The starting design is a 122-residue nanobody that lays all three CDRs against a largely helical face of its target, a winged helix DNA-binding domain-containing protein.

Target sequence: MDRERELLVLPRFKVLGFLAQVEESDYASIADFTGLSVPDISRAVGFLDDRALVDVRKDRNGRYARTQVRATDDGVREFRALLATLRRYGL

Starting nanobody: QVQLQESGGGLVQPGGSLRLSCAASGFTFSDYMMYWVRQAPEKGLEWVSTISAFFGVKYYKDSVKGRFTVSRDNAKNTLYLQMNSLKPEDAAQYYCARRDPGSSDWDGGFYRGQGTQVTVSS

Numbering runs sequentially along each chain, with no antibody scheme applied. The structures and binding effects described here are all model predictions, not experimental findings.

In CDR1, Asp31 pairs with the target's Arg3 and Arg51, while Met33 lies against the target helix bearing Asp74, Arg77 and Glu78. CDR2 sets Phe54 and Phe55 between that helix and the target's N-terminal one. From CDR3, Arg99 reaches the target's Asp73 and Asp74, Pro101 touches its Ala52, and Trp106 and Asp107 meet the surface around its Arg70. Each trial makes one substitution in the parent, meaning the best design so far, and is judged against it.

Trial 1 makes F55K in CDR2, and in simulations of the complex the variant is predicted to bind far less favorably than the parent. Phe55 rests against the target's Glu4, Leu7, Ala81, Leu82 and Thr85, a mostly nonpolar patch spanning two helices. With lysine there, the nanobody cannot be placed reliably. Bringing a charge up against those leucines probably costs more than the nearby glutamate can repay.

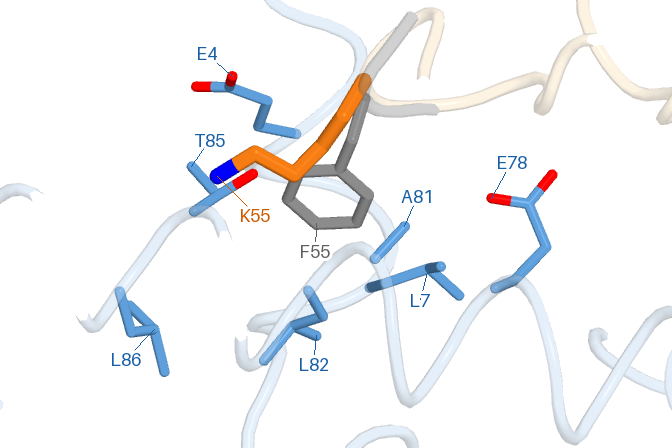
F55K laid onto the parent's pose, with the old side chain in gray, the new one in orange, and target residues including Glu4, Leu7, Ala81 and Leu82 in blue. Throughout, dashed lines are the polar contacts of just the one model drawn; some don't hold up in repeat predictions, and the text doesn't count them.

Trial 2 incorporates Y35S in CDR1, which is predicted to reduce affinity. Tyr35 leans on the target's Asp74 and hydrogen-bonds to both that residue and the target's Arg77. The variant has no dependable binding geometry. Serine keeps a hydroxyl, but presumably holds it too close to the backbone to reach either partner.

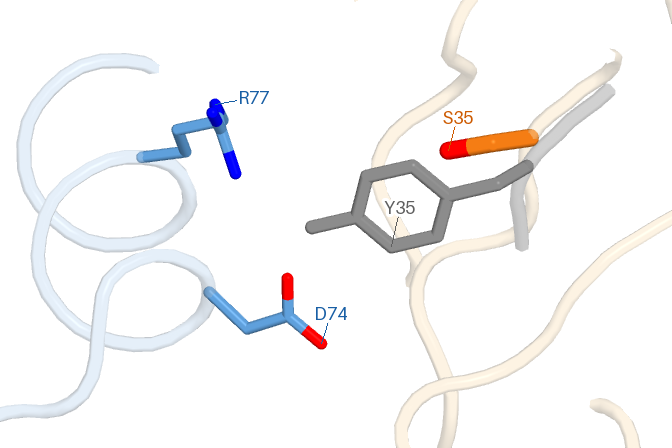
Y35S beside the target's Asp74 and Arg77.

For trial 3, S30H in CDR1, computed affinity shows no real departure from the parent. Ser30 hydrogen-bonds to the target's Arg3 through its backbone. Histidine preserves that bond, adds another and lies against the same arginine. The extra contacts bring no evident benefit, perhaps because they only replace interactions with water, and Ser30 stays.

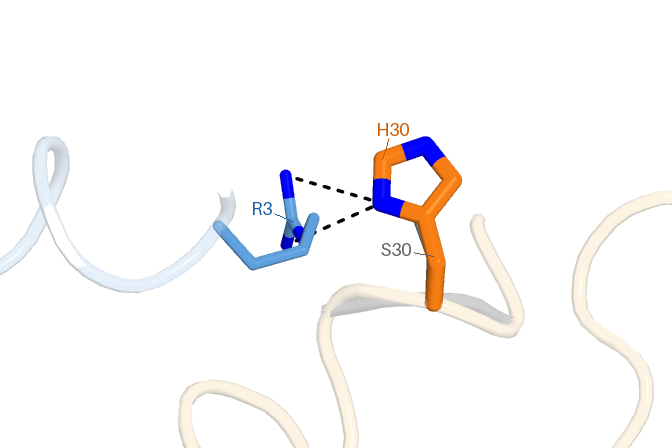
S30H beside the target's Arg3.

Trial 4 moves to CDR3 with R99E, and the modelled variant binds much less favorably than the parent. Arg99 forms salt bridges with the target's Asp73 and Asp74 and also touches its Ala52 and Thr72. No convincing complex emerges with glutamate. The likely reason is electrostatic, since reversing the charge would bring a carboxylate toward two adjacent aspartates.

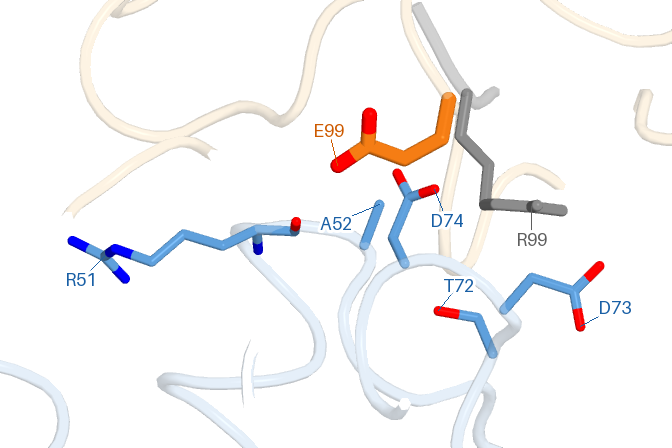
R99E superimposed on the parent's pose, near the target's Ala52, Thr72, Asp73 and Asp74.

In trial 5, incorporating W106Q in CDR3 is expected to lower affinity. Trp106 spreads across the target's Glu24, Asp55 to Arg57, and Gln68 to Arg70. The variant's placement is uncertain, but glutamine has nothing like the broad, flat face of an indole and probably cannot cover as much of this surface.

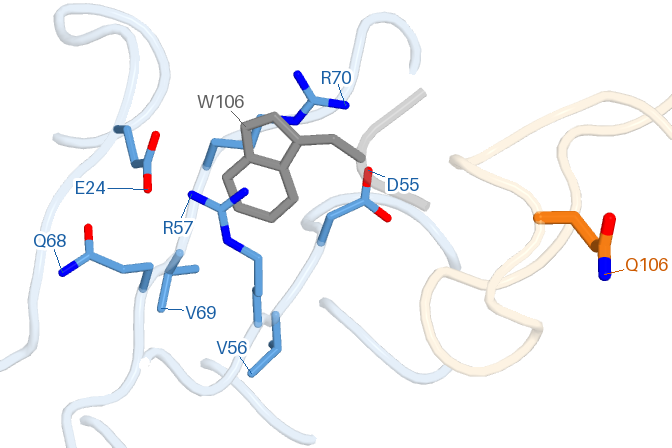
W106Q on the parent's pose, with the target's Glu24, Asp55, Arg57 and Arg70 among the residues drawn.

Trial 6 is A53Y in CDR2, and predicted affinity declines from the parent. Ala53 uses its backbone to hydrogen-bond to the target's Glu78. Tyrosine could in principle make the same bond, yet the variant finds no well-defined position on the target. I suspect that where the backbone approaches this closely, a large ring has too little room.

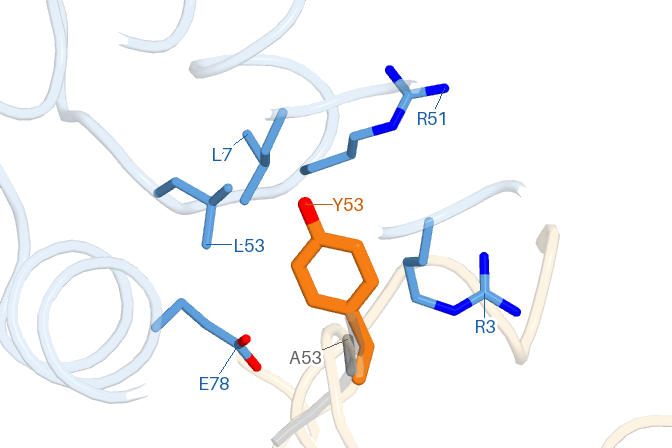
A53Y among the target's Arg3, Leu7, Arg51, Leu53 and Glu78.

Trial 7 makes V57F, also in CDR2, and the variant is predicted to bind less favorably than the parent. Val57 makes a modest nonpolar contact with the target's Ala81. Phenylalanine is hydrophobic too, but leaves the arrangement of the complex unresolved. Its added bulk may hold the loop away from a helix that valine already reaches.

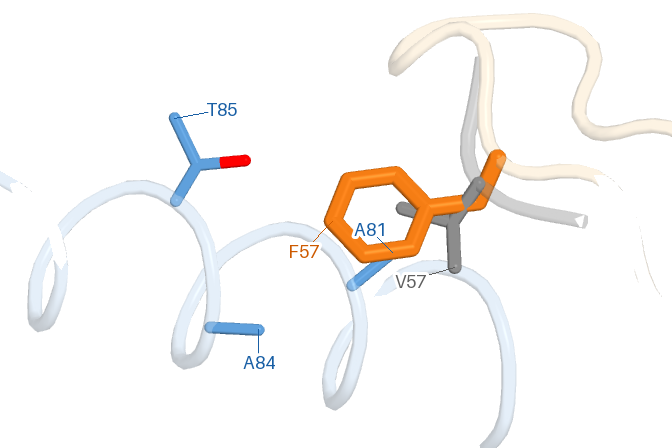
V57F facing the target's Ala81, Ala84 and Thr85.

Incorporating D31Q in CDR1, in trial 8, is predicted to reduce affinity sharply. Asp31 makes salt bridges to the target's Arg3 and Arg51, though it also sits near the like charge of the target's Glu6. Glutamine is neutral and longer, and gives no trustworthy bound structure. It may give up the salt bridges while supplying nothing in their place.

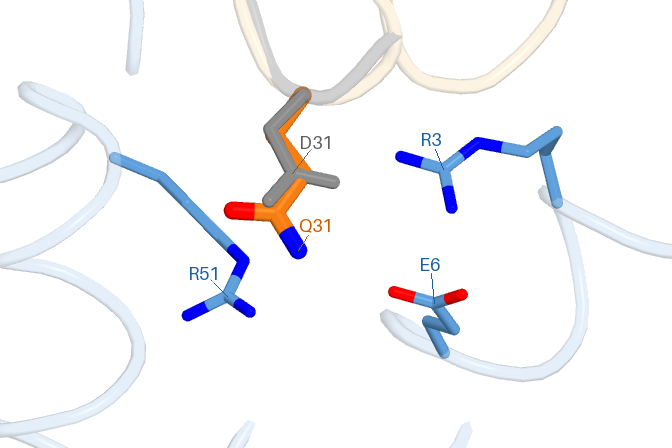
D31Q laid onto the parent's pose, with the target's Arg3, Glu6 and Arg51.

With F54Q in CDR2, trial 9 shows a steep decline from the parent in computed affinity. Phe54 nestles among the target's Arg3, Glu6, Leu7 and Glu78, and its backbone hydrogen-bonds to that Glu78 and to the main chain of the target's Glu4. The glutamine variant does not dock reliably. The ring plausibly both fills this site and steadies the backbone for those bonds, jobs that a flexible polar chain would do poorly.

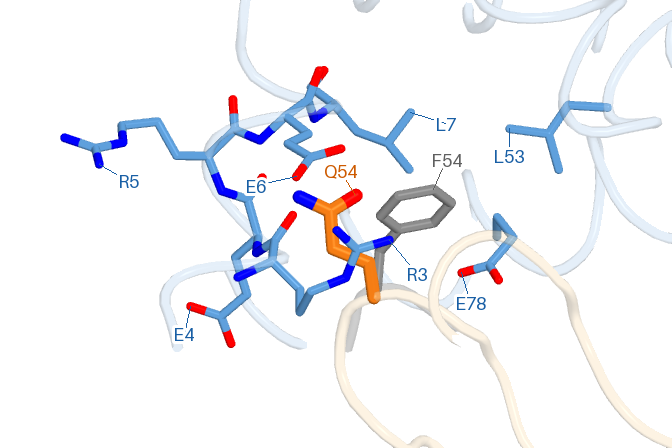
F54Q superimposed on the parent's pose, amid the target's Arg3, Glu4, Glu6, Leu7 and Glu78.

Trial 10 puts G102K into CDR3, and from simulations the variant is expected to bind less favorably than the parent. Gly102 has no persistent contact with the target, and the lysine variant cannot be positioned with any assurance, so the contacts do not explain this result.

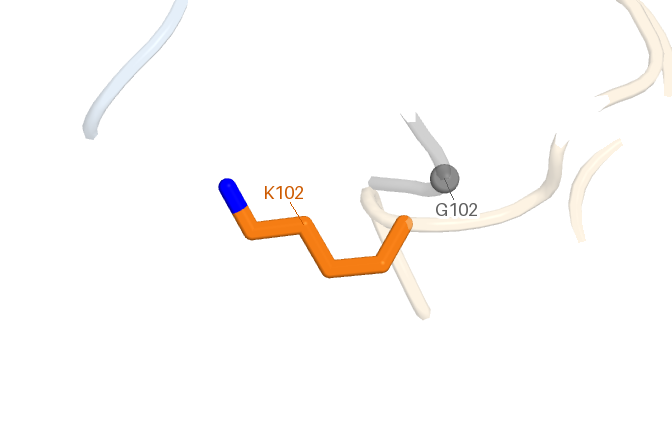
G102K, with no target residue near enough to be drawn.

Trial 11 incorporates W106N in CDR3, which is predicted to weaken binding. As with glutamine, no clear interface replaces the one in which tryptophan covers the target's strand residues Asp55 and Arg70 and their neighbors. Two amides of different lengths both fall short, which suggests that this parent benefits from the area of the ring.

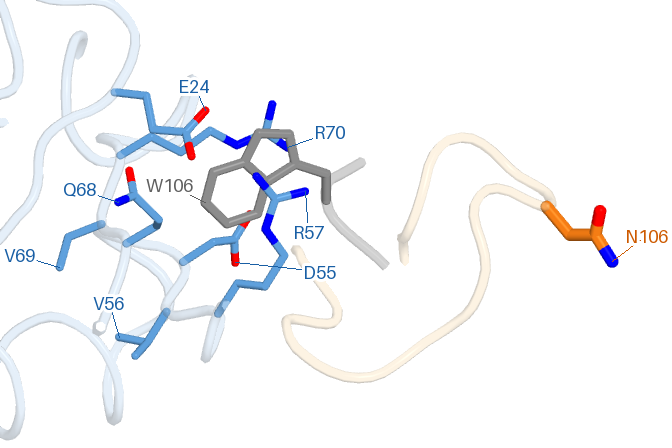
W106N on the parent's pose, opposite the target's Glu24, Asp55 to Arg57, and Gln68 to Arg70.

For trial 12, G102Y in CDR3, modelled affinity falls below the parent's. Again there is no steady glycine contact to lose and no reliable variant complex to inspect. Since lysine and tyrosine are chemically so different, the loop may depend on glycine's small size or its backbone freedom, though that is conjecture.

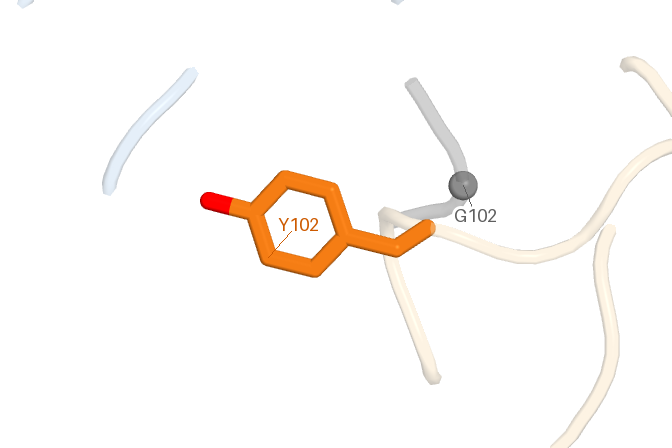
G102Y, with no target residue within drawing range.

Trial 13 makes D31T in CDR1, and the variant is computed to bind less favorably than the parent. Threonine cannot reproduce the aspartate's salt bridges to the target's Arg3 and Arg51, and its short, branched side chain probably offers little in exchange. How the variant sits is unclear, so the contacts cannot say why the penalty is milder than with glutamine.

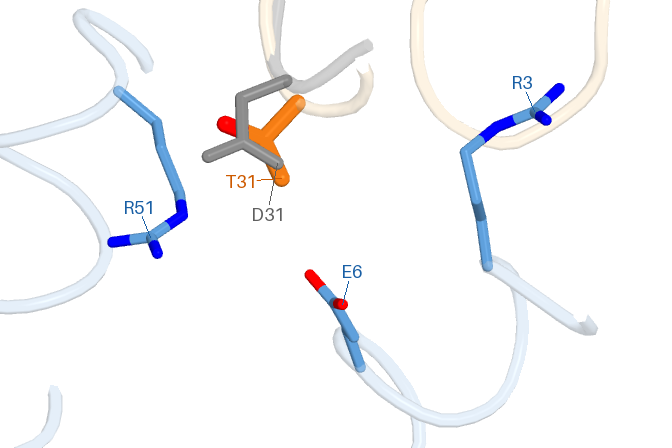
D31T near the target's Arg3, Glu6 and Arg51.

In trial 14, incorporating D31Y at the same position is expected to leave affinity about unchanged. The salt bridges go, but Tyr31 lies against the target's Arg51 and hydrogen-bonds to it, and there is no longer a like charge beside the target's Glu6. The nanobody's Phe54 also trades its contact with the target's Arg3 for the target's Phe47 and Leu53. A negative charge at position 31 thus seems dispensable if other contacts compensate. With no net gain, the parent keeps Asp31.

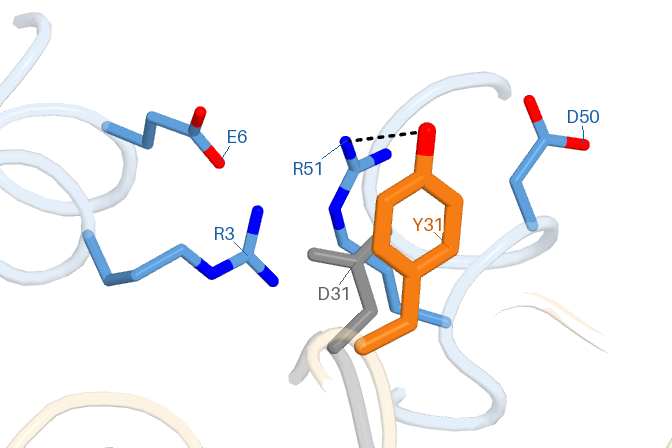
D31Y with the target's Arg3, Glu6, Asp50 and Arg51.

Trial 15 is Y32Q in CDR1, and the affinity prediction is a decline from the parent. Tyr32 hydrogen-bonds to the backbone of the target's Asp50 and rests on the target's Arg51 and Ala52. The glutamine variant yields no settled binding mode. An amide can form hydrogen bonds, but here it probably loses the ring's contact surface without finding a strong new partner.

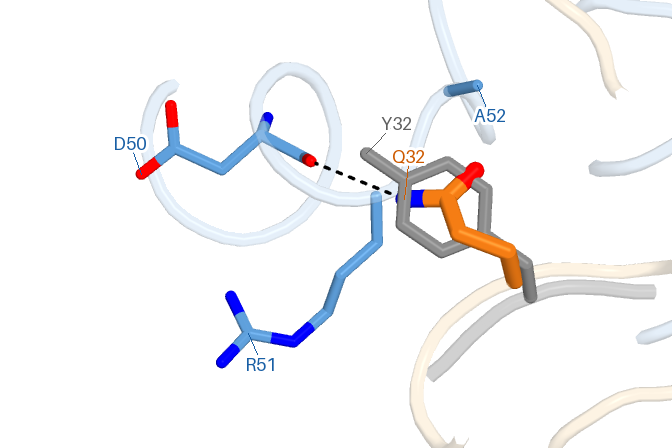
Y32Q alongside the target's Asp50, Arg51 and Ala52.

Trial 16 makes Y35N in CDR1, and the variant is predicted to bind less favorably than the parent. Its placement is too uncertain to show whether anything replaces tyrosine's hydrogen bonds to the target's Asp74 and Arg77. Taken with serine, asparagine suggests that polarity alone is insufficient, and that the side chain must also be long enough to reach the helix.

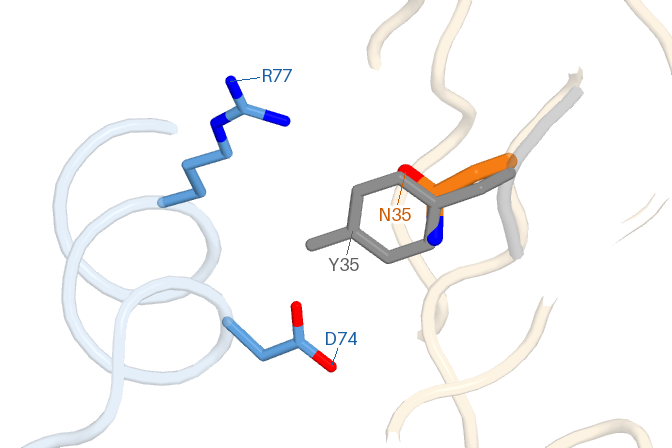
Y35N opposite the target's Asp74 and Arg77.

Trial 17 incorporates F55T in CDR2, which is predicted to boost affinity. Thr55 retains the phenylalanine's contacts with the target's Glu4 and Ala81 and gives up those with its Leu7, Leu82 and Thr85. Meanwhile the nanobody's Ser52 gains a hydrogen bond to the target's Glu78. A compact, neutral residue may let the loop seat better around that glutamate, without the length and charge that lysine brings. F55T is carried forward, and this variant becomes the parent.

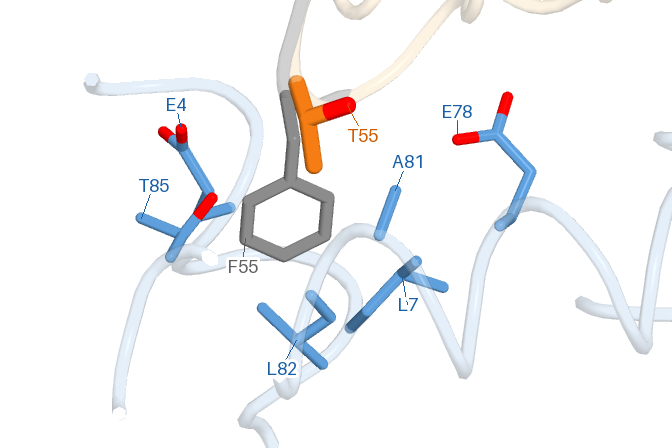
F55T among the target's Glu4, Leu7, Glu78, Ala81, Leu82 and Thr85.

For trial 18, F54L in CDR2, computed affinity drops far below that of the Thr55 parent. Phe54 here retains its earlier contacts and backbone hydrogen bonds and also touches the target's Leu53. Leucine preserves the hydrophobic character, yet produces no credible docked arrangement. Together with the glutamine result, this points to the size and flat shape of the ring as what the site prefers.

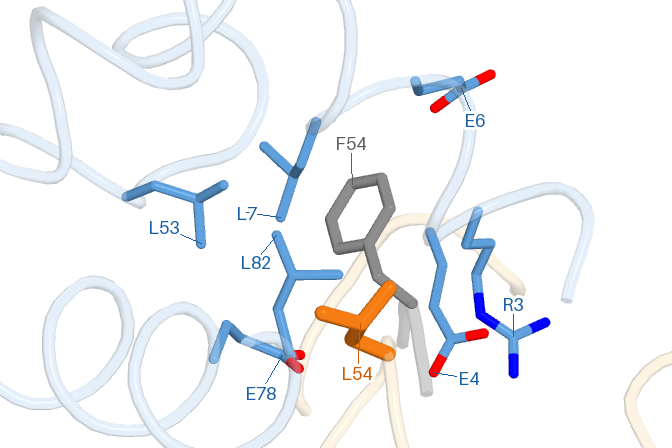
F54L surrounded by target residues including Arg3, Glu6, Leu7, Leu53 and Glu78.

Trial 19 makes Y32R in CDR1, and in simulations the variant is predicted to bind more favorably than the Thr55 parent. Arg32 still touches the target's Ala52, but exchanges tyrosine's contacts with the target's Asp50 and Arg51 for a salt bridge to its Asp74. Elsewhere, Phe54 picks up the target's Arg51, and Thr55 reaches the target's Leu82 and Thr85. There are losses too: Tyr35 no longer leans on the target's Asp74 or hydrogen-bonds to its Arg77, and Arg99 leaves the target's Ala52. The new charge pair, which glutamine could not make, plausibly tips the balance. Y32R is carried forward.

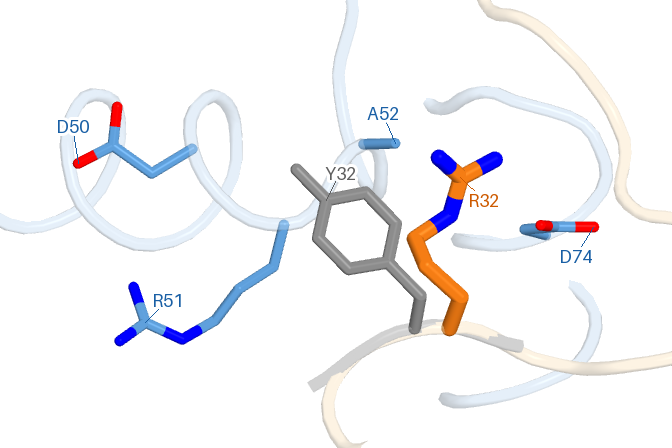
Y32R with the target's Asp50, Arg51, Ala52 and Asp74.

The best design overall combines F55T and Y32R. It is predicted to bind far better than the starting design, with moderate confidence in the modelled interface.

Final nanobody: QVQLQESGGGLVQPGGSLRLSCAASGFTFSDRMMYWVRQAPEKGLEWVSTISAFTGVKYYKDSVKGRFTVSRDNAKNTLYLQMNSLKPEDAAQYYCARRDPGSSDWDGGFYRGQGTQVTVSS

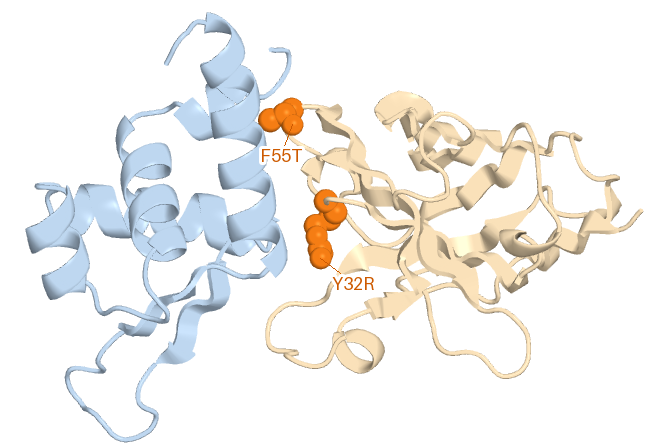
The whole final complex, with the target in pale blue, the nanobody in pale orange, and the side chains changed by Y32R and F55T as orange spheres.

What the predictions favor against this target is, first, a CDR2 fitted closely between the two helices. That means phenylalanine at 54, a compact neutral residue such as threonine at 55, and small side chains at 53 and 57, with Ser52 and the backbone of residues 53 and 54 hydrogen-bonding to the target's Glu78. They also favor matching the target's charges. Arginines at 32 and 99 pair with its Asp74 and Asp73 respectively, even though Arg99 ends up near the target's Arg77. Opposite the target's Arg51, position 31 does about equally well with aspartate or tyrosine, and position 35 does best with the reach of tyrosine, which still hydrogen-bonds to the target's Asp74.

Met33 and Pro101 add nonpolar contact but are untested. Tryptophan at 106 is preferred to either amide in the starting design, although neither it nor Asp107 appears among the final contacts, so its role is less certain. The substitutions the predictions disfavor are an acid at 99, lysine at 55, loss of the ring at 54, aromatic bulk at 53 or 57, short polar residues at 35, glutamine at 31 or 32, threonine at 31, and large side chains in place of Gly102.